# Refining a nanobody against a nucleotidyltransferase family protein

The target was a nucleotidyltransferase family protein from Desulfovibrionaceae. Its binding site combined a hydrophobic patch, formed partly by strands, with an acidic helix and neighbouring loops.

Target sequence: MINDGIAERHKKTLFKILADCPKVKQVILFGSRAMGSYTTQSDIDIALVGDELTLTDQTKILDAIEQTNIPQKVDIVLCRTISSDELLNHIEEFGVEWDVFVGVRG

Starting nanobody: DVQLQASGGGSVQAGGSLRLSCVASQNSSILLLGGWYRQVPGSQRERVALIIGDGIIYAGSVEGRFTISRDNAKNSIYLQMNNLKPEDSAVYYCRALLGRSYWGQGTQVTVSS

Predicted starting complex, target first:
């Protein structure tokens, strides 16, 4: 597991929100925090894995995150809708599955 | 632990077809993020095909001849290889991105002239 610079309390808050949506099957960190090139202000970029996830689900998750005190912007993409080769290559090369979330989802 | 089991390799003549299968053990979340790679001795592994959700990328050398697919019900990904050429000869590996990158054991593909 790489050092992503995200406070553990904020990860736990994110995991709880994501776990409340049973359509989310996995969570993949990408972007600067997955590469280890982040700053304190860097976004938290996550890709959600799940064939049944919809834009409505994404909106509900983002709304729930907005209600928290997480200081970084959380950017969410749905893996099922990615069409950018650049993003797919980035996730393949640098993407990191959050091990704690995988263990909870089993 | 998730285990990946690859099969379907073998020897064929040029122009032939093979279908590789990669099955994930356990009821893990399946191979939603996975791929096929190949390696010739003395070289680095090269990506042949990648599937992430509905996104698919092929290496240019195999595009139009190889097809990656996924069957979520069987926890499997496949690589259909058509119009095989001698330069396709390699050990083929499957990979999953569930947690740590999980690799399957390799399966040998040998294409003779």
């Amino acid at each position: 597991m790489i050092n992503d610079g995200i406070a553990e309390r904020h990860k736990k808050t994110l995991f709880k929100i994501l776990a409340d949506c049973p359509k989310v099957k996995q969570v993949i960190l990408f972007g600067s925090r997955a590469m280890g090139s982040y700053t304190t202000q860097s976004d938290i970029d996550i890709a959600l894995v799940g064939d049944e996830l919809t834009l409505t689900d994404q909106t509900k998750i983002l709304d729930a995150i907005e209600q928290t005190n997480i200081p970084q912007k959380v950017d969410i993409v749905l893996c099922r809708t990615i069409s950018s080769d650049e993003l797919l290559n980035h996730i393949e090369e640098f993407g990191v599955e959050w091990d704690v979330f995988v263990g909870v989802r089993g | 632990d998730v285990q990946l089991q690859a099969s379907g390799g073998g020897s064929v003549q040029a122009g032939g077809s093979l279908r590789l299968s990669c099955v994930a053990s356990q009821n893990s979340s399946i191979l939603l993020l996975g791929g096929w790679y190949r390696q010739v001795p003395g070289s680095q592994r090269e990506r042949v095909a990648l599937i992430i959700g509905d996104g698919i990328i092929y290496a240019g050398s195999v595009e139009g001849r190889f097809t990656i697919s996924r069957d979520n019900a069987k926890n499997s990904i496949y690589l259909q290889m058509n119009n095989l050429k001698p330069e396709d000869s390699a050990v083929y590996y499957c990979r999953a991105l569930l947690g740590r990158s999980y690799w399957g054991q390799g399966t040998q593909v040998t294409v003779s002239s």

On the target, I28, V49, C79, L88 and I91 supplied the nonpolar surface, while D85, E92 and E93 gave the helix its charge. Numbering is sequential along each chain and follows no antibody scheme. All structures and binding effects described here were computed, and none was measured.

Every replacement was made in the nanobody, and each mutant was compared with the baseline, the best design up to that point.

## L33->M/I52->V

In CDR1, L33 lay against target I28 and V49; in CDR2, I52 met target C79, L88 and I91. The mutant underperformed in silico and could not be placed reliably. A more flexible methionine or a shorter valine may have loosened the hydrophobic fit.

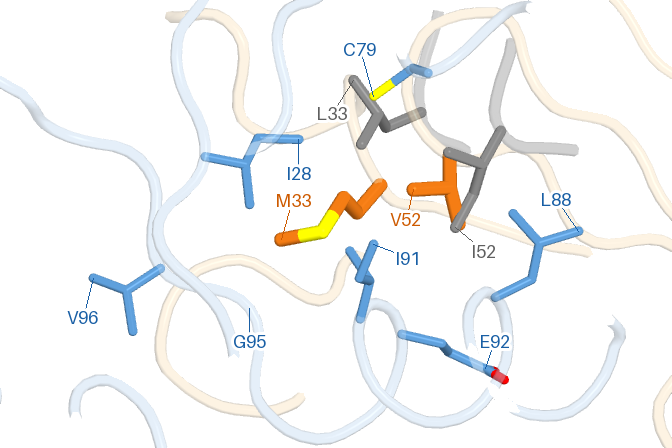
I52->V and L33->M near target I28, C79, L88 and I91, with old side chains gray, new ones orange and target residues blue. Only one of the repeated predictions is pictured each time, with dashes for its possible hydrogen bonds; the text follows the consensus of the predictions, so the two can differ.

## L50->E/G55->N/L98->F

L50 rested on target E92, G55 grazed target I82 and L88, and L98 in CDR3 contacted target Q26 and E97. A large predicted loss followed, with no dependable binding geometry. Repulsion between the new glutamate and target E92 was one plausible cause.

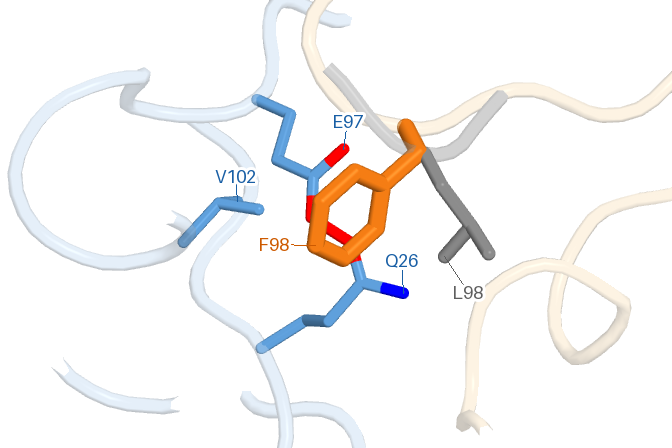
L98->F overlaid on the earlier pose, beside target Q26, E97 and V102.

## S28->G/I57->T

S28 in CDR1 scarcely reached target G106, whereas I57 in CDR2 leaned on the target helix at D85 and L88. The pair was predicted to destabilize the complex. The new contacts were uncertain, but the smaller, polar threonine may have covered target L88 less well.

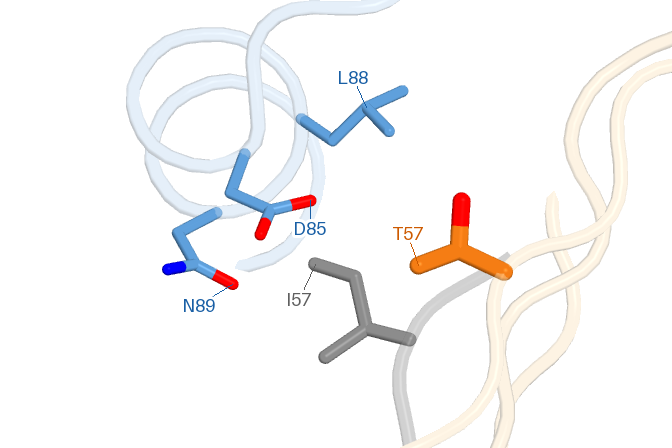
I57->T beside target D85, L88 and N89.

## I30->F/L97->I

I30 in CDR1 brushed target Q26, and L97 in CDR3 sat against target E92. This mutant underperformed severely in silico, and its placement was unresolved. Either the bulky ring or isoleucine's branching near the backbone could have disturbed a loop.

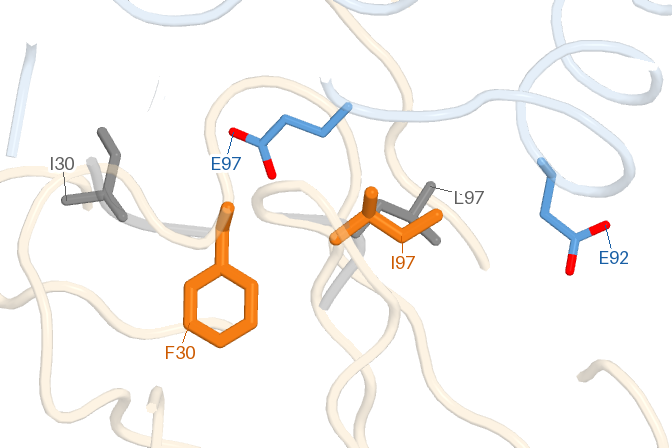
L97->I and I30->F overlaid on the earlier pose, with target E92 and E97.

## I57->V/R100->Y

I57 contacted target D85 and L88, while R100 in CDR3 only skimmed target D99. The result was a predicted loss, without a trustworthy pose. Like threonine, valine shortened residue 57, suggesting that reach mattered there, although neither was tested alone.

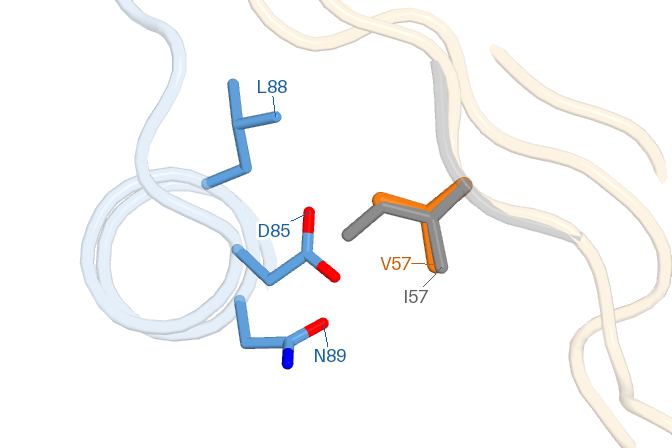
I57->V superimposed on the earlier pose, near target D85, L88 and N89.

## I30->V/L32->K/L97->F

I30 lightly touched target Q26, L32 in CDR1 covered target V49, and L97 met target E92. These replacements were predicted to destabilize the complex greatly. No clear arrangement emerged; lysine may have brought charge onto a nonpolar surface, or phenylalanine may have crowded the helix.

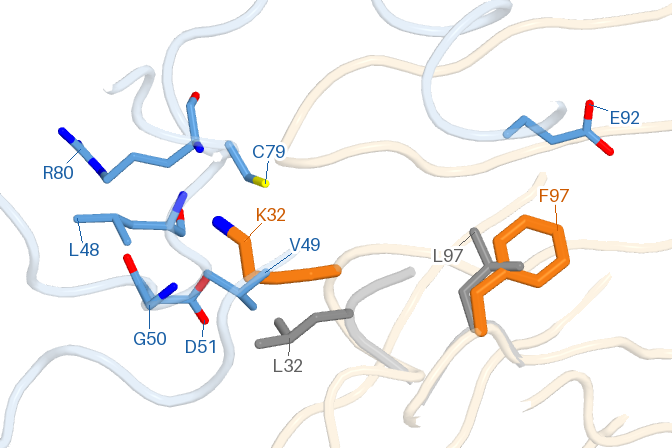
L32->K and L97->F overlaid on the earlier pose, near target V49, D51 and E92.

## S28->H/L32->I/L97->F

S28 sat at the margin by target G106, with L32 on target V49 and L97 on target E92. The predicted loss was large, and the binding mode uncertain. All three mutants altering L97 had fared poorly, hinting at a need for leucine's shape, though each also altered CDR1.

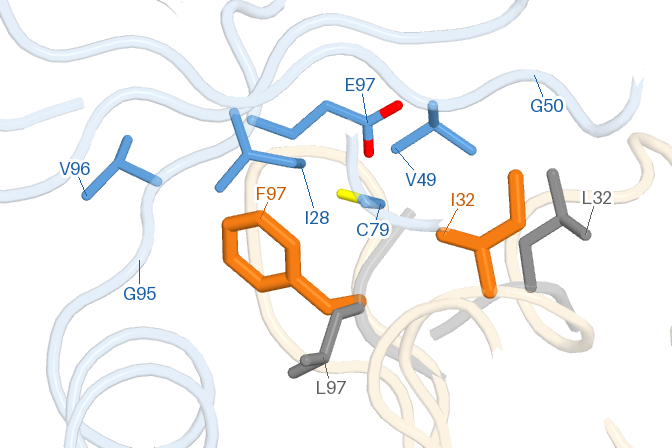
L97->F and L32->I overlaid on the earlier pose, near target I28, V49 and E97.

## L32->Y/G55->R/L98->I

L32 contacted target V49, G55 in CDR2 grazed target I82 and L88, and L98 lay against target Q26 and E97. The mutant outperformed the starting design in silico and became the baseline.

The nanobody shifted. Its Y32 spread across target K25, Q26 and V49, while R55 hydrogen-bonded to the backbone of target C79 and I82 and lay along R80. Binder I98 kept only a faint contact with target E97. Elsewhere, binder L33 exchanged target V49 for E92, I52 left target L88 and I91, and D54 approached the like-charged target D51.

Tyrosine offers a broad face, and arginine can donate hydrogen bonds far from its own backbone. Their new contacts probably outweighed those lost, but no single replacement could be credited.

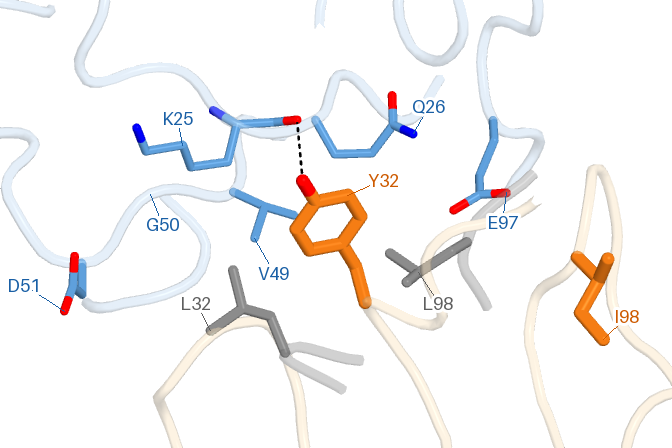
L32->Y and L98->I with target K25, Q26, V49 and E97.

## L33->F/L50->M/I52->F

L33 and L50 now both touched target E92, and I52 touched target C79. In silico, the mutant fell far below the baseline and had no reliable orientation. All three positions stayed hydrophobic, so shape was the likelier problem, perhaps because the two rings lacked room.

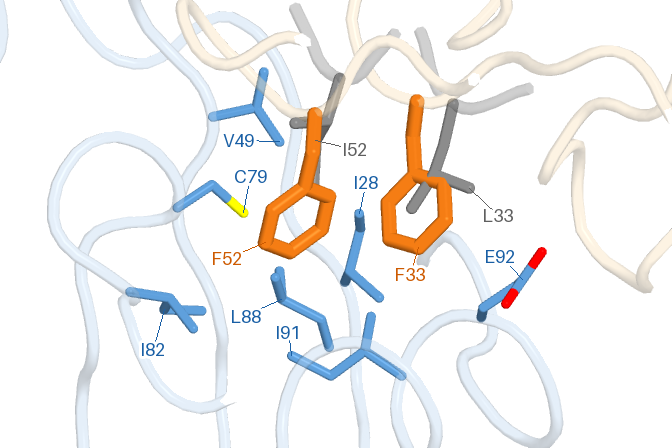
L33->F and I52->F among target I28, V49, C79 and E92.

## D54->E/R55->E

D54 in CDR2 sat against target D51, while R55 engaged the target loop at C79, R80 and I82. Strong destabilization was predicted. The contacts could not be established, but glutamate cannot replace arginine as a hydrogen-bond donor, and more negative charge near target D51 probably added repulsion.

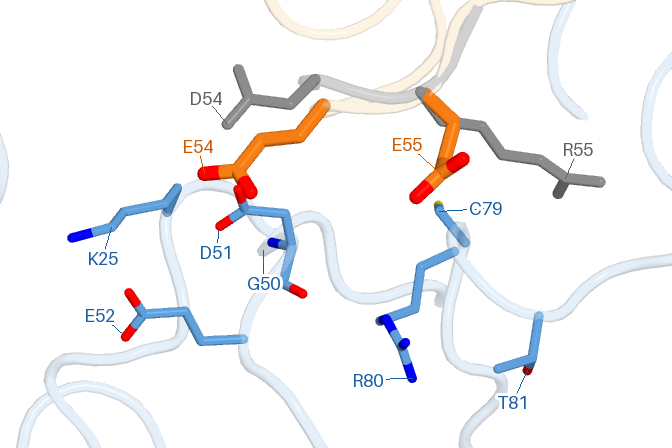
R55->E and D54->E overlaid on the earlier pose, near target D51, C79 and R80.

## D54->Y/R55->W/R95->Y

D54 touched target D51, and R55 bonded to the target loop. R95 in CDR3 contacted target E92 and E93, forming a salt bridge with E92. The combination brought a large predicted loss.

Y54 kept contact with target D51 and added a backbone hydrogen bond, but W55 merely rested on target R80, and Y95 on target E92. Binder L33 and L50 also left target E92. Aromatic contact apparently could not compensate for the arginines' polar interactions.

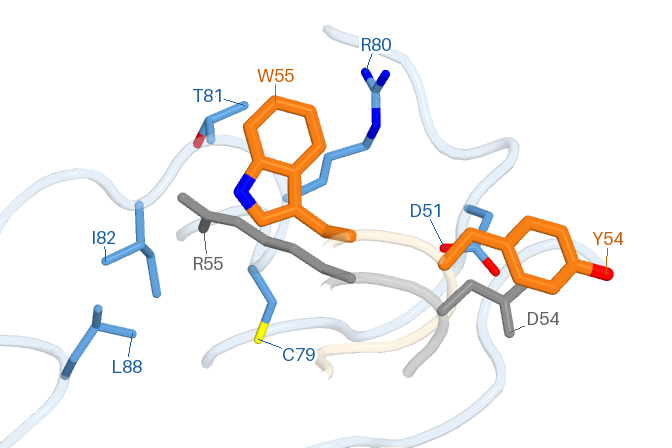
R55->W and D54->Y beside target D51, C79, R80 and I82.

## R95->T/L97->H

R95 paired with target E92 and touched E93, while L97 now lay on target I28, G95 and E97. The mutant underperformed in silico.

In a shifted pose, T95 had no lasting contact, and H97 hydrogen-bonded to target E97. Binder L33 and Y37 lost their packing against target E92. The new bond seemingly did not repay a looser hold on the helix.

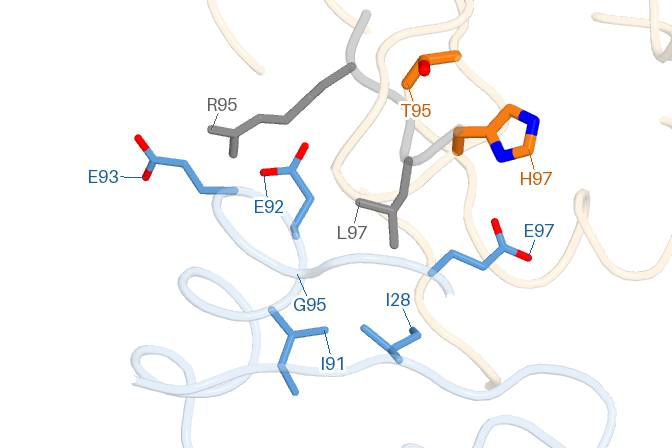
L97->H and R95->T near target I28, E92, E93 and E97.

## G53->F/I98->L

G53 in CDR2 and I98 in CDR3 made only glancing contacts, with target V49 and E97 respectively. A steep predicted loss resulted, leaving the pose undefined. Because leucine had been accommodated at position 98 in the starting design, suspicion fell mainly on replacing a compact, flexible glycine with a ring.

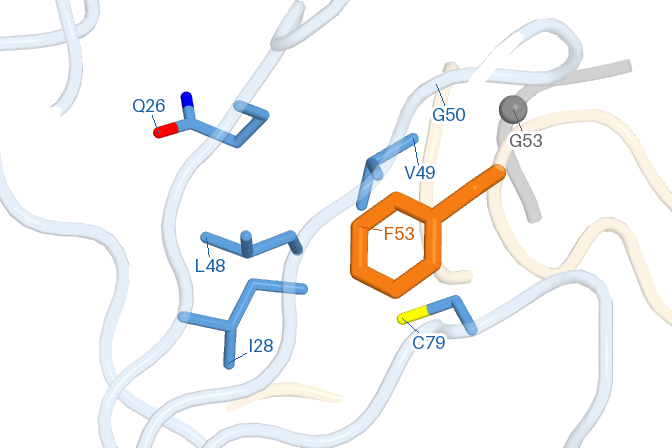
G53->F superimposed on the earlier pose, near target I28, V49 and C79.

## S29->G

S29 in CDR1, originally against target K25, no longer had a persistent partner. Glycine gave a predicted gain and was carried forward. It made no stable contact either, so the contacts did not explain the result; the loop may have adopted its shape more easily.

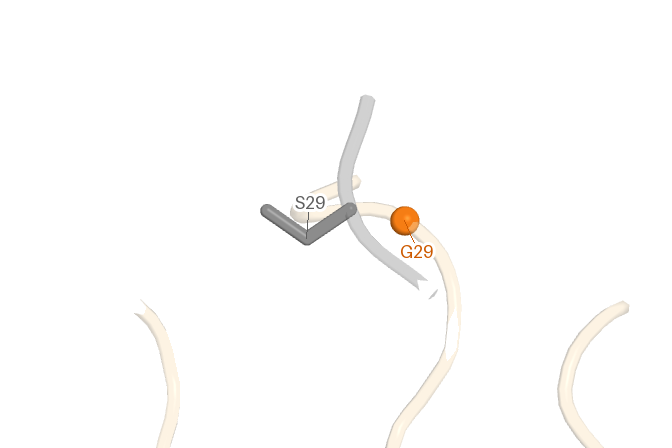
S29->G, with no target residue close enough to be drawn.

## R55->I/R95->S/L97->G

R55 held the target loop, R95 engaged target E92 and E93, and L97 covered target I28, G95 and E97. The mutant was predicted to destabilize the complex severely, and no credible pose remained. Shortening all three side chains likely removed polar and nonpolar support together.

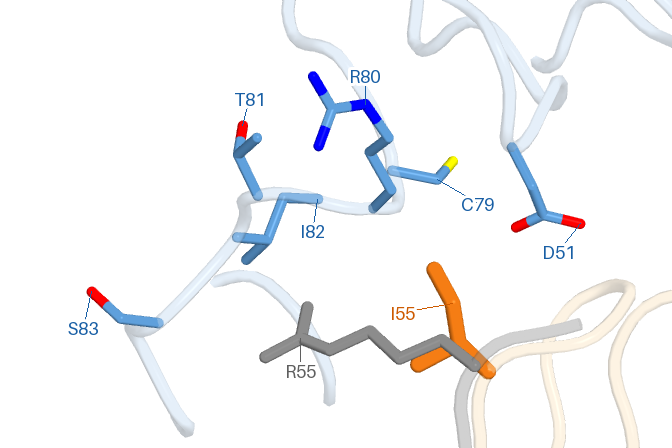
R55->I overlaid on the earlier pose, beside target C79, R80 and I82.

## L31->I/G34->A

Neither CDR1 residue touched the target consistently. The mutant outperformed the baseline in silico, and both replacements were kept. I31 and A34 also lacked lasting contacts, leaving the gain unexplained, though they may have helped position the intervening binder residues Y32 and L33.

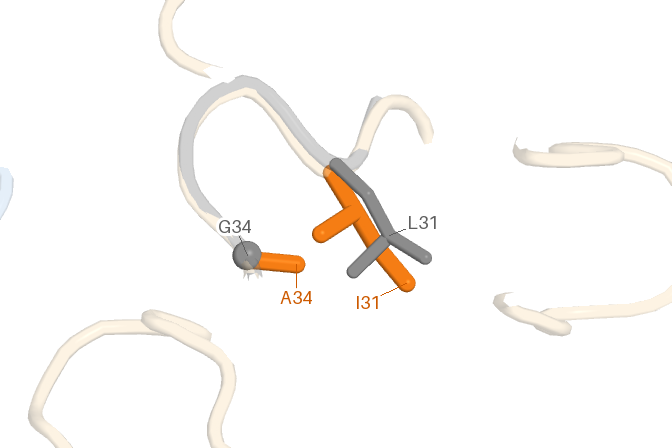
L31->I and G34->A, with no target residue near enough to show.

## L50->S/D54->N/R95->E

L50 rested on target L88 and E92, and D54 made a backbone hydrogen bond to target D51. R95 touched target E92 and E93, by now without its salt bridge. The mutant underperformed in silico by a wide margin.

S50 hydrogen-bonded to target E92 and N54 to target D51, while E95 lay against target E92. Binder R47 lost a salt bridge to target D85. Placing a carboxylate on the acidic helix, or removing leucine's nonpolar cover, probably outweighed any relief of repulsion at position 54.

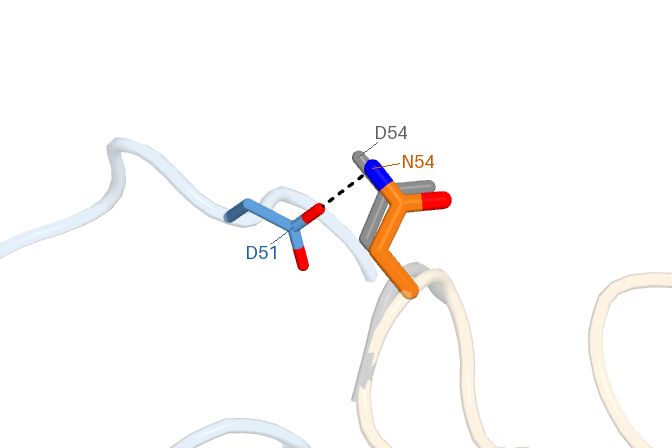
D54->N beside target D51.

## The resulting design

The best design carried S29->G/L31->I/L32->Y/G34->A/G55->R/L98->I. It far outperformed the starting nanobody in silico, and its interface was modelled with confidence.

Final sequence: DVQLQASGGGSVQAGGSLRLSCVASQNSGIIYLAGWYRQVPGSQRERVALIIGDRIIYAGSVEGRFTISRDNAKNSIYLQMNNLKPEDSAVYYCRALIGRSYWGQGTQVTVSS

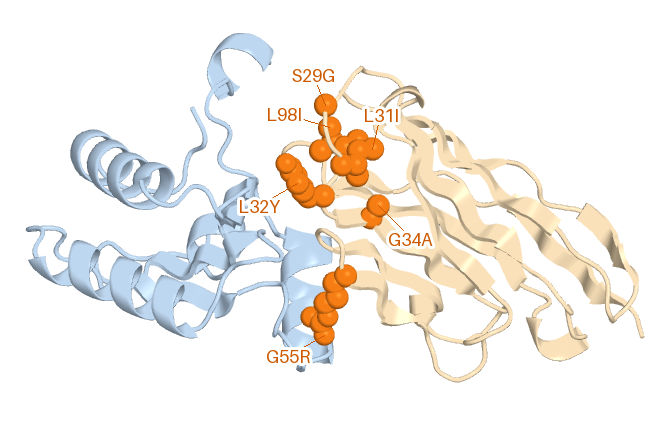
The whole final complex, with the target pale blue, the binder pale orange and side chains differing from the start as orange spheres.

## What this target wants from a binder

The predictions favored hydrogen-bond donors and positive charge facing the target's acidic helix. Framework R47 formed salt bridges with target D85 and E92, Y37 hydrogen-bonded to target E92, and R95 lay against target E92 and E93. The favored design also had tyrosine at binder position 32, across the target strands, and arginine at 55, reaching the backbone of target C79 and I82.

Between these anchors, the predictions preferred medium-sized aliphatic side chains, as in binder L33, L50, I52 and L97, and a glycine at 53. Modest CDR1 replacements away from direct contact also helped.

They disfavored mutants that put acidic residues at binder positions 50, 55 or 95, placed rings at 33, 52, 53 or 97, or gave up R55 or R95. Since those replacements all came in combinations, the broad pattern was better supported than any rule for a single position.